Fitting a nanobody to a Fic-like C-terminal domain

One leucine, set in a helix between alanines, lies at the heart of this binding site, with four side chains of the starting nanobody gathered around it. It belongs to our target, the Filamentation induced by cAMP protein Fic-like C-terminal domain-containing protein from Methanocalculus chunghsingensis. All structures and binding effects described here are computed, and none is an experimental finding.

Target sequence: MGKKGEGGGETDRHRASTMQVPCKYHASTPQVVTILQAALHENRSRGELQEAAQLKNRDNFRKNYLKPLVEDGLLEPMIPDKPRSPKQRYRTTAAGRALIKAAGEEER

Starting nanobody: EVQLVESGGGLVQAGGSLRLFCAASGFLPANSLSAWLRQAPGKRREWVALITPSDPIYYADSVKDRFTISRDNAKNTVSLQMNSLKPEDTAIYFCARQYSEDQFLWGQGTQVTVSS

A model of the two together, with the target as the first chain:
Amino acid sequence: MGKKGEGGGETDRHRASTMQVPCKYHASTPQVVTILQAALHENRSRGELQEAAQLKNRDNFRKNYLKPLVEDGLLEPMIPDKPRSPKQRYRTTAAGRALIKAAGEEER
Amino acid sequence: EVQLVESGGGLVQAGGSLRLFCAASGFLPANSLSAWLRQAPGKRREWVALITPSDPIYYADSVKDRFTISRDNAKNTVSLQMNSLKPEDTAIYFCARQYSEDQFLWGQGTQVTVSS
């Protein structure tokens, strides 16, 4: 006796007590390009990437830019087995470089 | 050689909607990193929307909540649903899709014109 006409696969959009609109920081495509450009030829720390993107909110930067860029293979951590290392740095991958190049946003 | 072809552009009044499509002329890995960009007259080209292999989605601030990028892996197409269009959305829209580890394919573009 399931719900008929239920929107295809919409069941888990109403997870129990978490029926909230996700907190959505502006994930801006220009900032993504700037971050990838900054780490294109040099390994960069989290702070350096955040500064290059001119993003003051550390939580916004980590959640909406750094984490997804690494998960999607556009940035790579230099110390992947120690993700919280204070020495951690990031480098733009071949995929990230290709993305920049496709838009005509090649290195400076 | 694989090429991308955009379609779905046209003239529309402010407040209207359009759906753009990006089709590949040959084999292209499913789930490839895909993007829509646009270039307005006299402006720099800008990223509009990006969808990645793990399905995270990024939008330009100016189109957030109005545009939706989507991918149909079975048909190997990428689309951009554009709602609540404004005159400032007038531009040539380009599709870009990852072909290999270091190559993106680039479409020729489709014109979108939004009149007041």

Residues are numbered sequentially along each chain, without an antibody numbering scheme. That leucine is the target's Leu99, and the binder meets it with Leu33 in CDR1, Trp47 in the framework, Leu50 in CDR2 and Phe104 in CDR3. Nearby, the binder's Thr52 and Ser54 hydrogen-bond to the target's Asp72. Each variant is built on the best design so far, the working design, and compared with it.

We begin with Y58N+Q103L+F104V. Tyr58, in the binder's CDR2, rests on the target's Ala27, Thr29 and Val32. In CDR3, Gln103 grazes the target's Ala98, while Phe104 covers Ala98, Leu99 and Ala102. Against the target, this variant is predicted to perform worse than the working design. It has no reliable pose, so its new contacts are unknown. Shrinking two aromatic side chains at once plausibly gives up too much nonpolar packing.

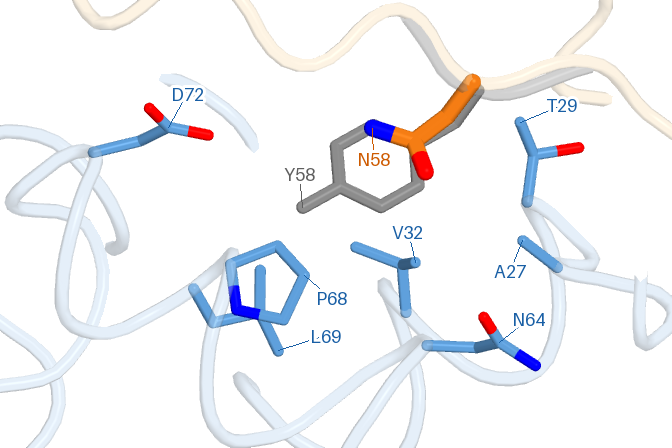
Y58N laid onto the earlier pose near the target's Ala27, Thr29 and Val32, with the old side chain gray, the new one orange and target residues blue. These views use one predicted model apiece and draw its polar contacts as dashes; the description keeps to bonds found in a majority of the models.

In L33W+Y59W+F104Y, the binder's Leu33 starts out against the target's Leu74 and Leu99, Tyr59 in CDR2 brushes Ala27, Ser28 and Thr29, and Phe104 lies on the Leu99 helix. The trio yields a binder expected to grip less firmly, with no settled position on the target. All three side chains grow, so crowding is possible, though no one mutation can be blamed.

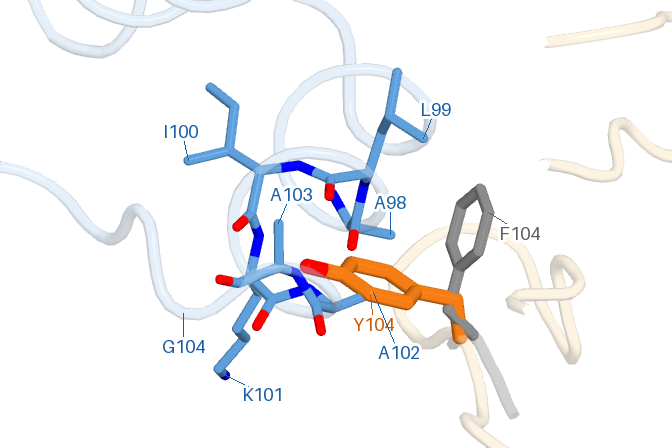
F104Y laid onto the earlier pose beside the target's Ala98, Leu99 and Ala102.

Y58K changes only the binder tyrosine that sits on the target's Ala27, Thr29 and Val32. Following this mutation, predicted binding is weaker and the placement uncertain. A flexible, charged lysine is probably a poor substitute for a flat ring on this largely nonpolar patch.

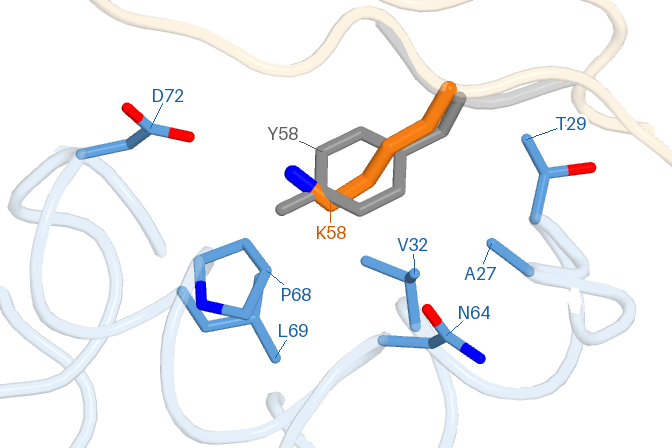
Y58K overlaid on the earlier pose, with the target's Ala27, Thr29 and Val32.

A96P acts at the base of CDR3, where the binder's alanine makes only glancing contact with the target's Ala102. The variant performs worse in the model and finds no dependable pose. So faint a contact hardly explains the loss. Proline removes a backbone NH and restricts the chain, which may disturb the strand leading into the loop.

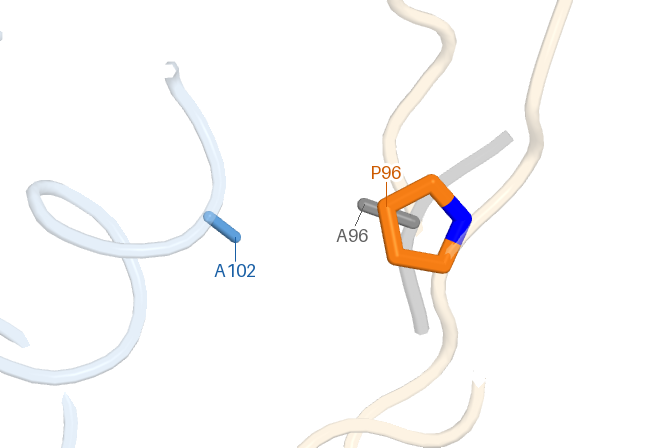
A96P next to the target's Ala102.

L50Y replaces the CDR2 leucine that presses on the target's Leu99. It yields a binder with a looser predicted grip and an unresolved orientation. Two leucines make a good hydrophobic pair, and a longer, rigid tyrosine with a polar tip may not fit the same space.

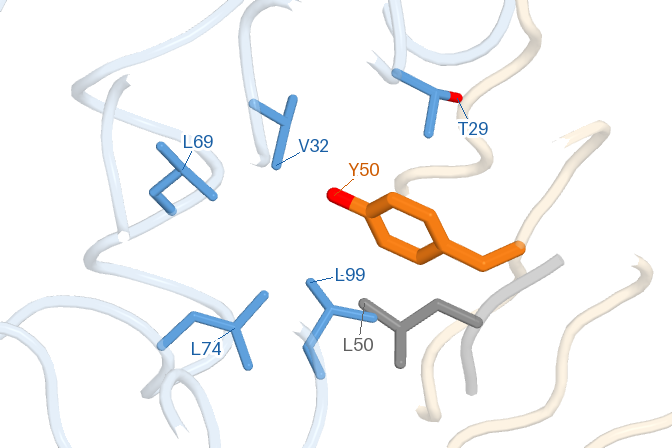
L50Y among the target's Val32, Leu74 and Leu99.

P53A+S54G+Q98R alters both CDR2 and CDR3. The binder's Pro53 has no lasting target contact, Ser54 hydrogen-bonds to the target's Asp72, and Gln98 just reaches Ala95. After these mutations, modelled binding is weaker and no clear complex emerges. Glycine has no hydroxyl to offer the aspartate, and the two CDR2 changes could make that loop floppier, but their effects cannot be separated from the arginine's.

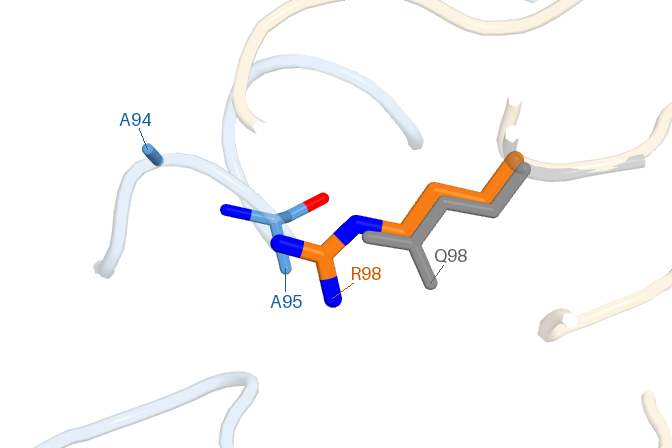
Q98R placed on the earlier pose near the target's Ala94 and Ala95.

L33Y+L50M+S54V takes two binder leucines that touch the target's Leu99, along with the serine bonded to Asp72. The variant is computed to fare worse than the working design, without a trustworthy pose. It may suffer from reshaping the hydrophobic center, from putting a nonpolar valine beside a carboxylate, or from both.

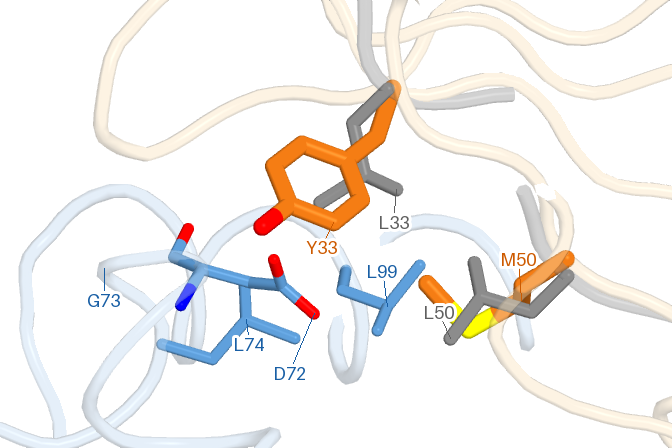
L33Y and L50M overlaid on the earlier pose by the target's Leu74 and Leu99.

Y58F removes just the hydroxyl from the binder's ring on the target's Ala27, Thr29 and Val32. The result is a less firm predicted grip, and the model cannot place the binder with confidence. The starting contacts do not explain this, since phenylalanine could in principle pack the same way. Perhaps this interface is marginal enough for small changes to unsettle it.

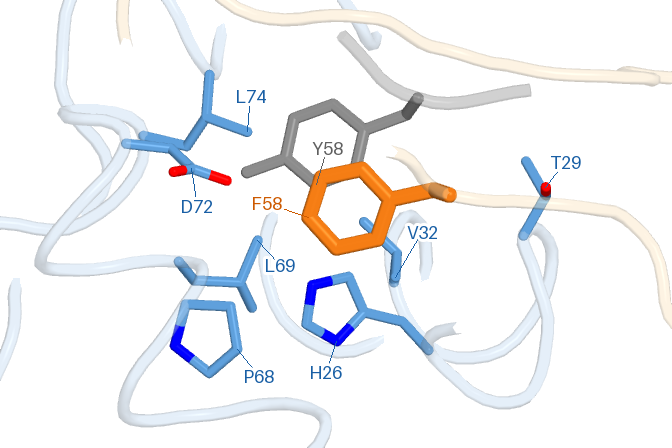
Y58F with the target's Thr29, Val32 and Pro68.

F104I swaps the CDR3 ring that spans the target's Ala98, Leu99 and Ala102. With this mutation, the binder is expected to bind more weakly, and its pose is unreliable. Isoleucine is hydrophobic too, so shape likely matters. Small alanines leave a shallow surface on the helix, which a broad ring may cover better than a branched side chain.

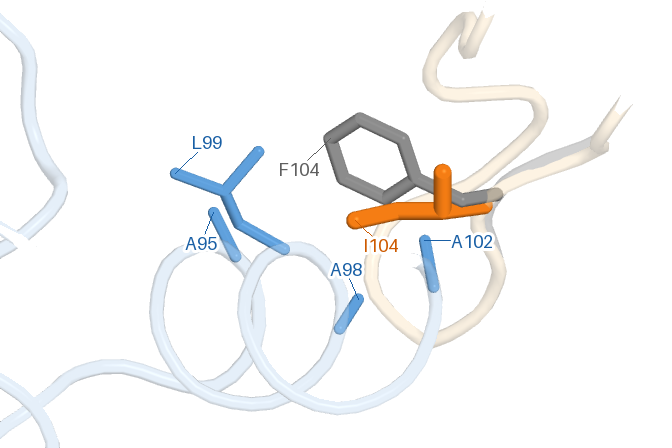
F104I set on the earlier pose against the target's Ala98, Leu99 and Ala102.

L33W+Y58T+D102Y reaches all three binder loops. Leu33 touches the target's Leu74 and Leu99, Tyr58 occupies the Val32 patch, and Asp102 leans on Ala94. Predicted performance falls below the working design's, with no convincing arrangement of the two proteins. Extra bulk at 33 and a missing ring at 58 are both suspects, and the effect of the new tyrosine is unknown.

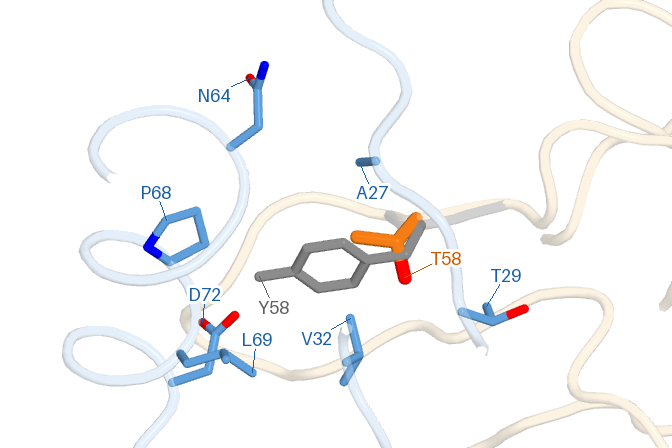
Y58T laid onto the earlier pose near the target's Ala27, Thr29 and Val32.

S54Y replaces the CDR2 serine that hydrogen-bonds to the target's Asp72. It yields a binder predicted to hold less firmly, with no well-defined pose. Tyrosine keeps a hydroxyl but carries it far out on a rigid ring, where it may be unable to turn toward the aspartate.

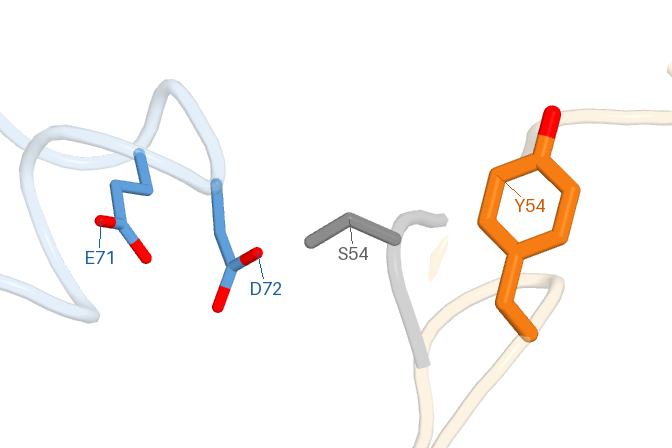
S54Y superimposed on the earlier pose beside the target's Glu71 and Asp72.

Y59R+E101D+F104I involves the binder's Tyr59, which skims target residues 27 to 29, Glu101, whose backbone hydrogen-bonds to that of the target's Ala95, and Phe104 on the same helix. Following these mutations, computed binding is weaker and the pose indeterminate. F104I is unfavorable alone and could account for that, so we learn little about the other two.

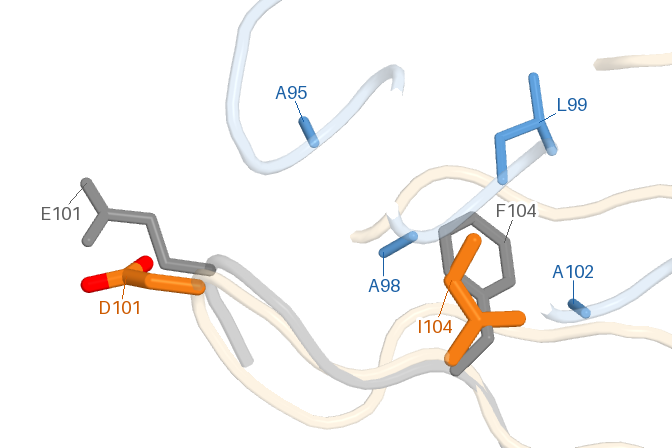
F104I and E101D overlaid on the earlier pose near the target's Ala95, Ala98 and Leu99.

P56Y changes a CDR2 proline that has no consistent contact with the target. This variant is predicted to perform far better, and it becomes the working design. The new Tyr56 packs against the target's Pro68 and Glu71 and hydrogen-bonds to Glu71. Elsewhere, the binder's Glu101 loses its backbone bond to Ala95 and comes to rest on Ala94. The likely reason for the gain is that an idle position now adds a foothold. Aromatic rings sit well on proline, and tyrosine can also donate a hydrogen bond to an acidic neighbor.

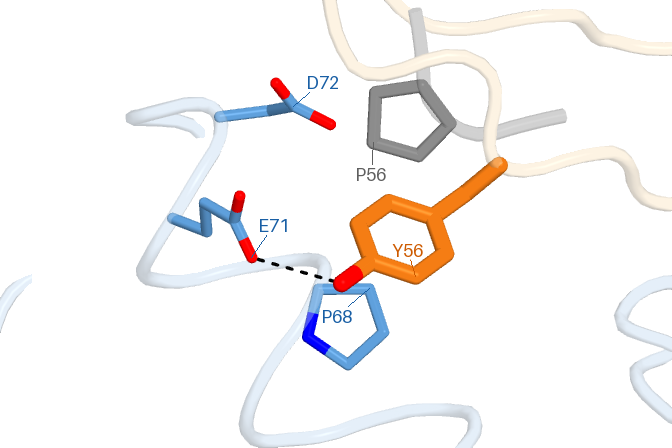
P56Y beside the target's Pro68, Glu71 and Asp72.

With Tyr56 in place comes L33D+L50S+D55T. The binder's two leucines lie on the target's Leu74 and Leu99 patch, while Asp55 in CDR2 only grazes Lys24. The combination yields a far weaker predicted grip, and the binder loses its defined pose. Putting a charge and a small polar group against target leucines is the probable cause, though D55T may contribute.

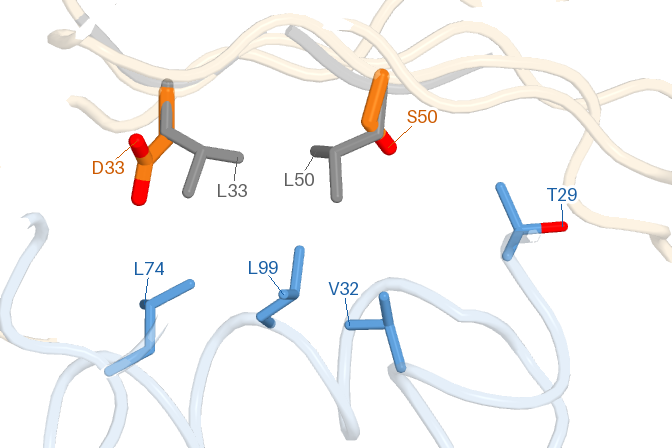
L33D and L50S laid onto the earlier pose near the target's Leu74 and Leu99.

S54R+I57L+Y58F stays within CDR2. In the working design, Ser54 hydrogen-bonds to the target's Asp72 and Ile57 packs on Tyr25. Tyr58 now touches Ala27, Ser28, Thr29, Val32 and Tyr65 and hydrogen-bonds to the backbone of Asn64. After these mutations, the binder is predicted to bind more strongly, and all three are carried forward.

Arg54 keeps a backbone hydrogen bond to the target's Asp72 and adds a salt bridge to it, packs along Glu71 and Asp72, and hydrogen-bonds to the backbone of Glu71. Leu57 merely brushes Ala27. Phe58 keeps Ala27, Val32 and Tyr65 but gives up the bond to Asn64. A positive side chain on this acidic spot is the most appealing explanation, although no variant isolates it. Y58F alone was unfavorable in the starting design, so here it may be tolerated rather than helpful.

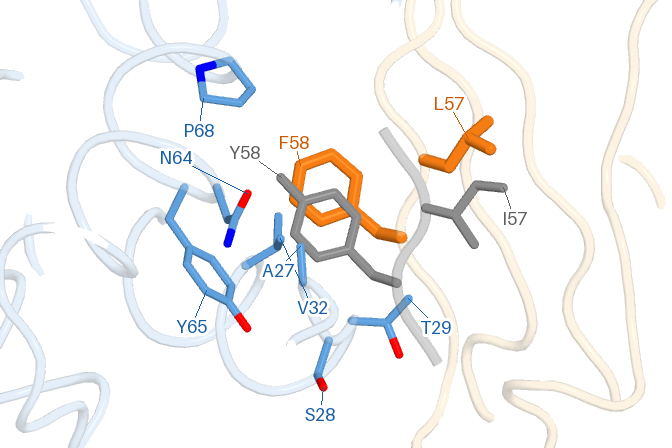
Y58F and I57L near the target's Ala27, Val32, Asn64 and Tyr65.

N31V+L50Y+F58N is built on that design. The binder's Asn31, in CDR1, makes no regular target contact, Leu50 meets the target's Leu99, and Phe58 lies on Ala27, Val32 and Tyr65. The variant performs far worse in the model, which offers no credible pose. L50Y has already been unfavorable alone, and asparagine at 58 probably compounds it by stripping a ring from a nonpolar patch.

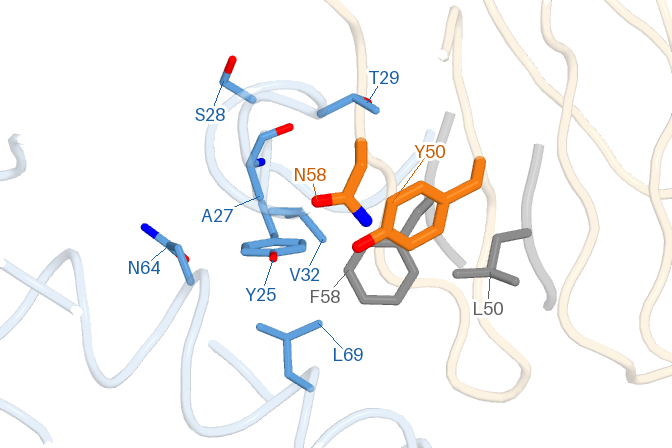
F58N and L50Y with the target's Ala27, Thr29 and Val32.

R54V+Y56R+F58W replaces the binder's arginine paired with the target's Asp72, its tyrosine on Pro68 and Glu71, and its phenylalanine on the Val32 patch. It yields a binder expected to grip far less firmly, with no stable placement. Valine cannot form the salt bridge, arginine lacks tyrosine's ring, and tryptophan may be too large. Any of these could be responsible.

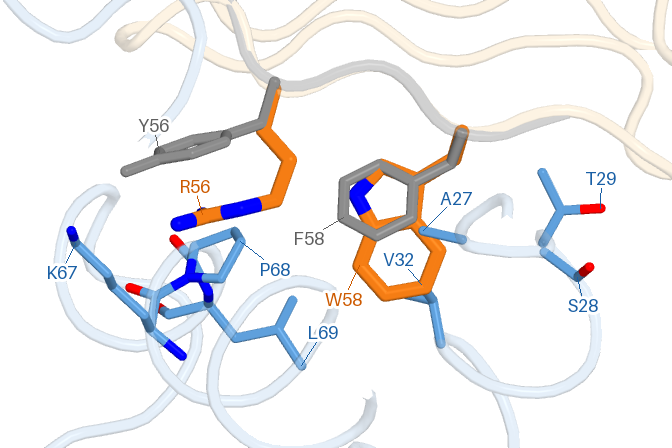
F58W and Y56R overlaid on the earlier pose near the target's Val32, Lys67 and Pro68.

The best design overall carries S54R+P56Y+I57L+Y58F. It is predicted to bind far better than the starting nanobody, and its interface is modelled with confidence.

Final sequence: EVQLVESGGGLVQAGGSLRLFCAASGFLPANSLSAWLRQAPGKRREWVALITPRDYLFYADSVKDRFTISRDNAKNTVSLQMNSLKPEDTAIYFCARQYSEDQFLWGQGTQVTVSS

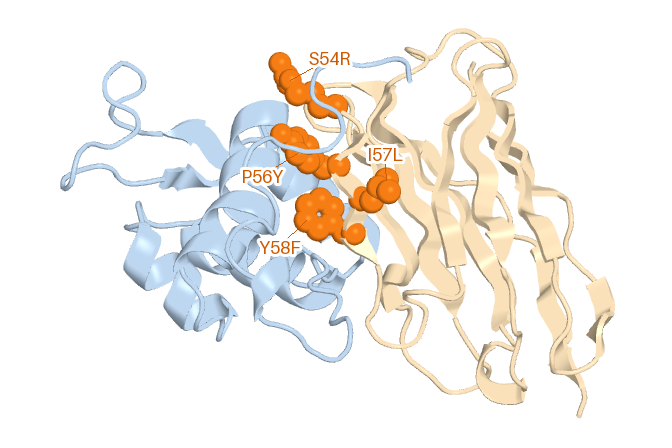
The whole final complex, with the target pale blue, the binder pale orange and the side chains that differ from the start as orange spheres.

For this target, the predictions favor a hydrophobic center with a well-matched polar edge. In the center, the binder's Trp47, Leu50 and Phe104 surround the target's Leu99, Leu33 meets Leu74, and framework Leu37 and Trp106 cover Ala103 and Ala102. The model prefers leucine at 33 and 50 and phenylalanine at 104, as every variant that replaced them fared worse.

At the edge, the clearest predicted gain is tyrosine at binder position 56, against the target's Pro68 and Glu71. Position 54 appears to need a hydrogen-bond donor that can reach Asp72 alongside the binder's Thr52, and the best design uses arginine. Position 58 suits a single aromatic ring over the target's Ala27, Val32 and Tyr65, with phenylalanine succeeding only in the remodelled loop. The predictions argue against polar or bulky replacements for the central leucines, small or charged residues at 58, glycine, valine or tyrosine at 54, and proline at 96, though several of these were tried only in combination.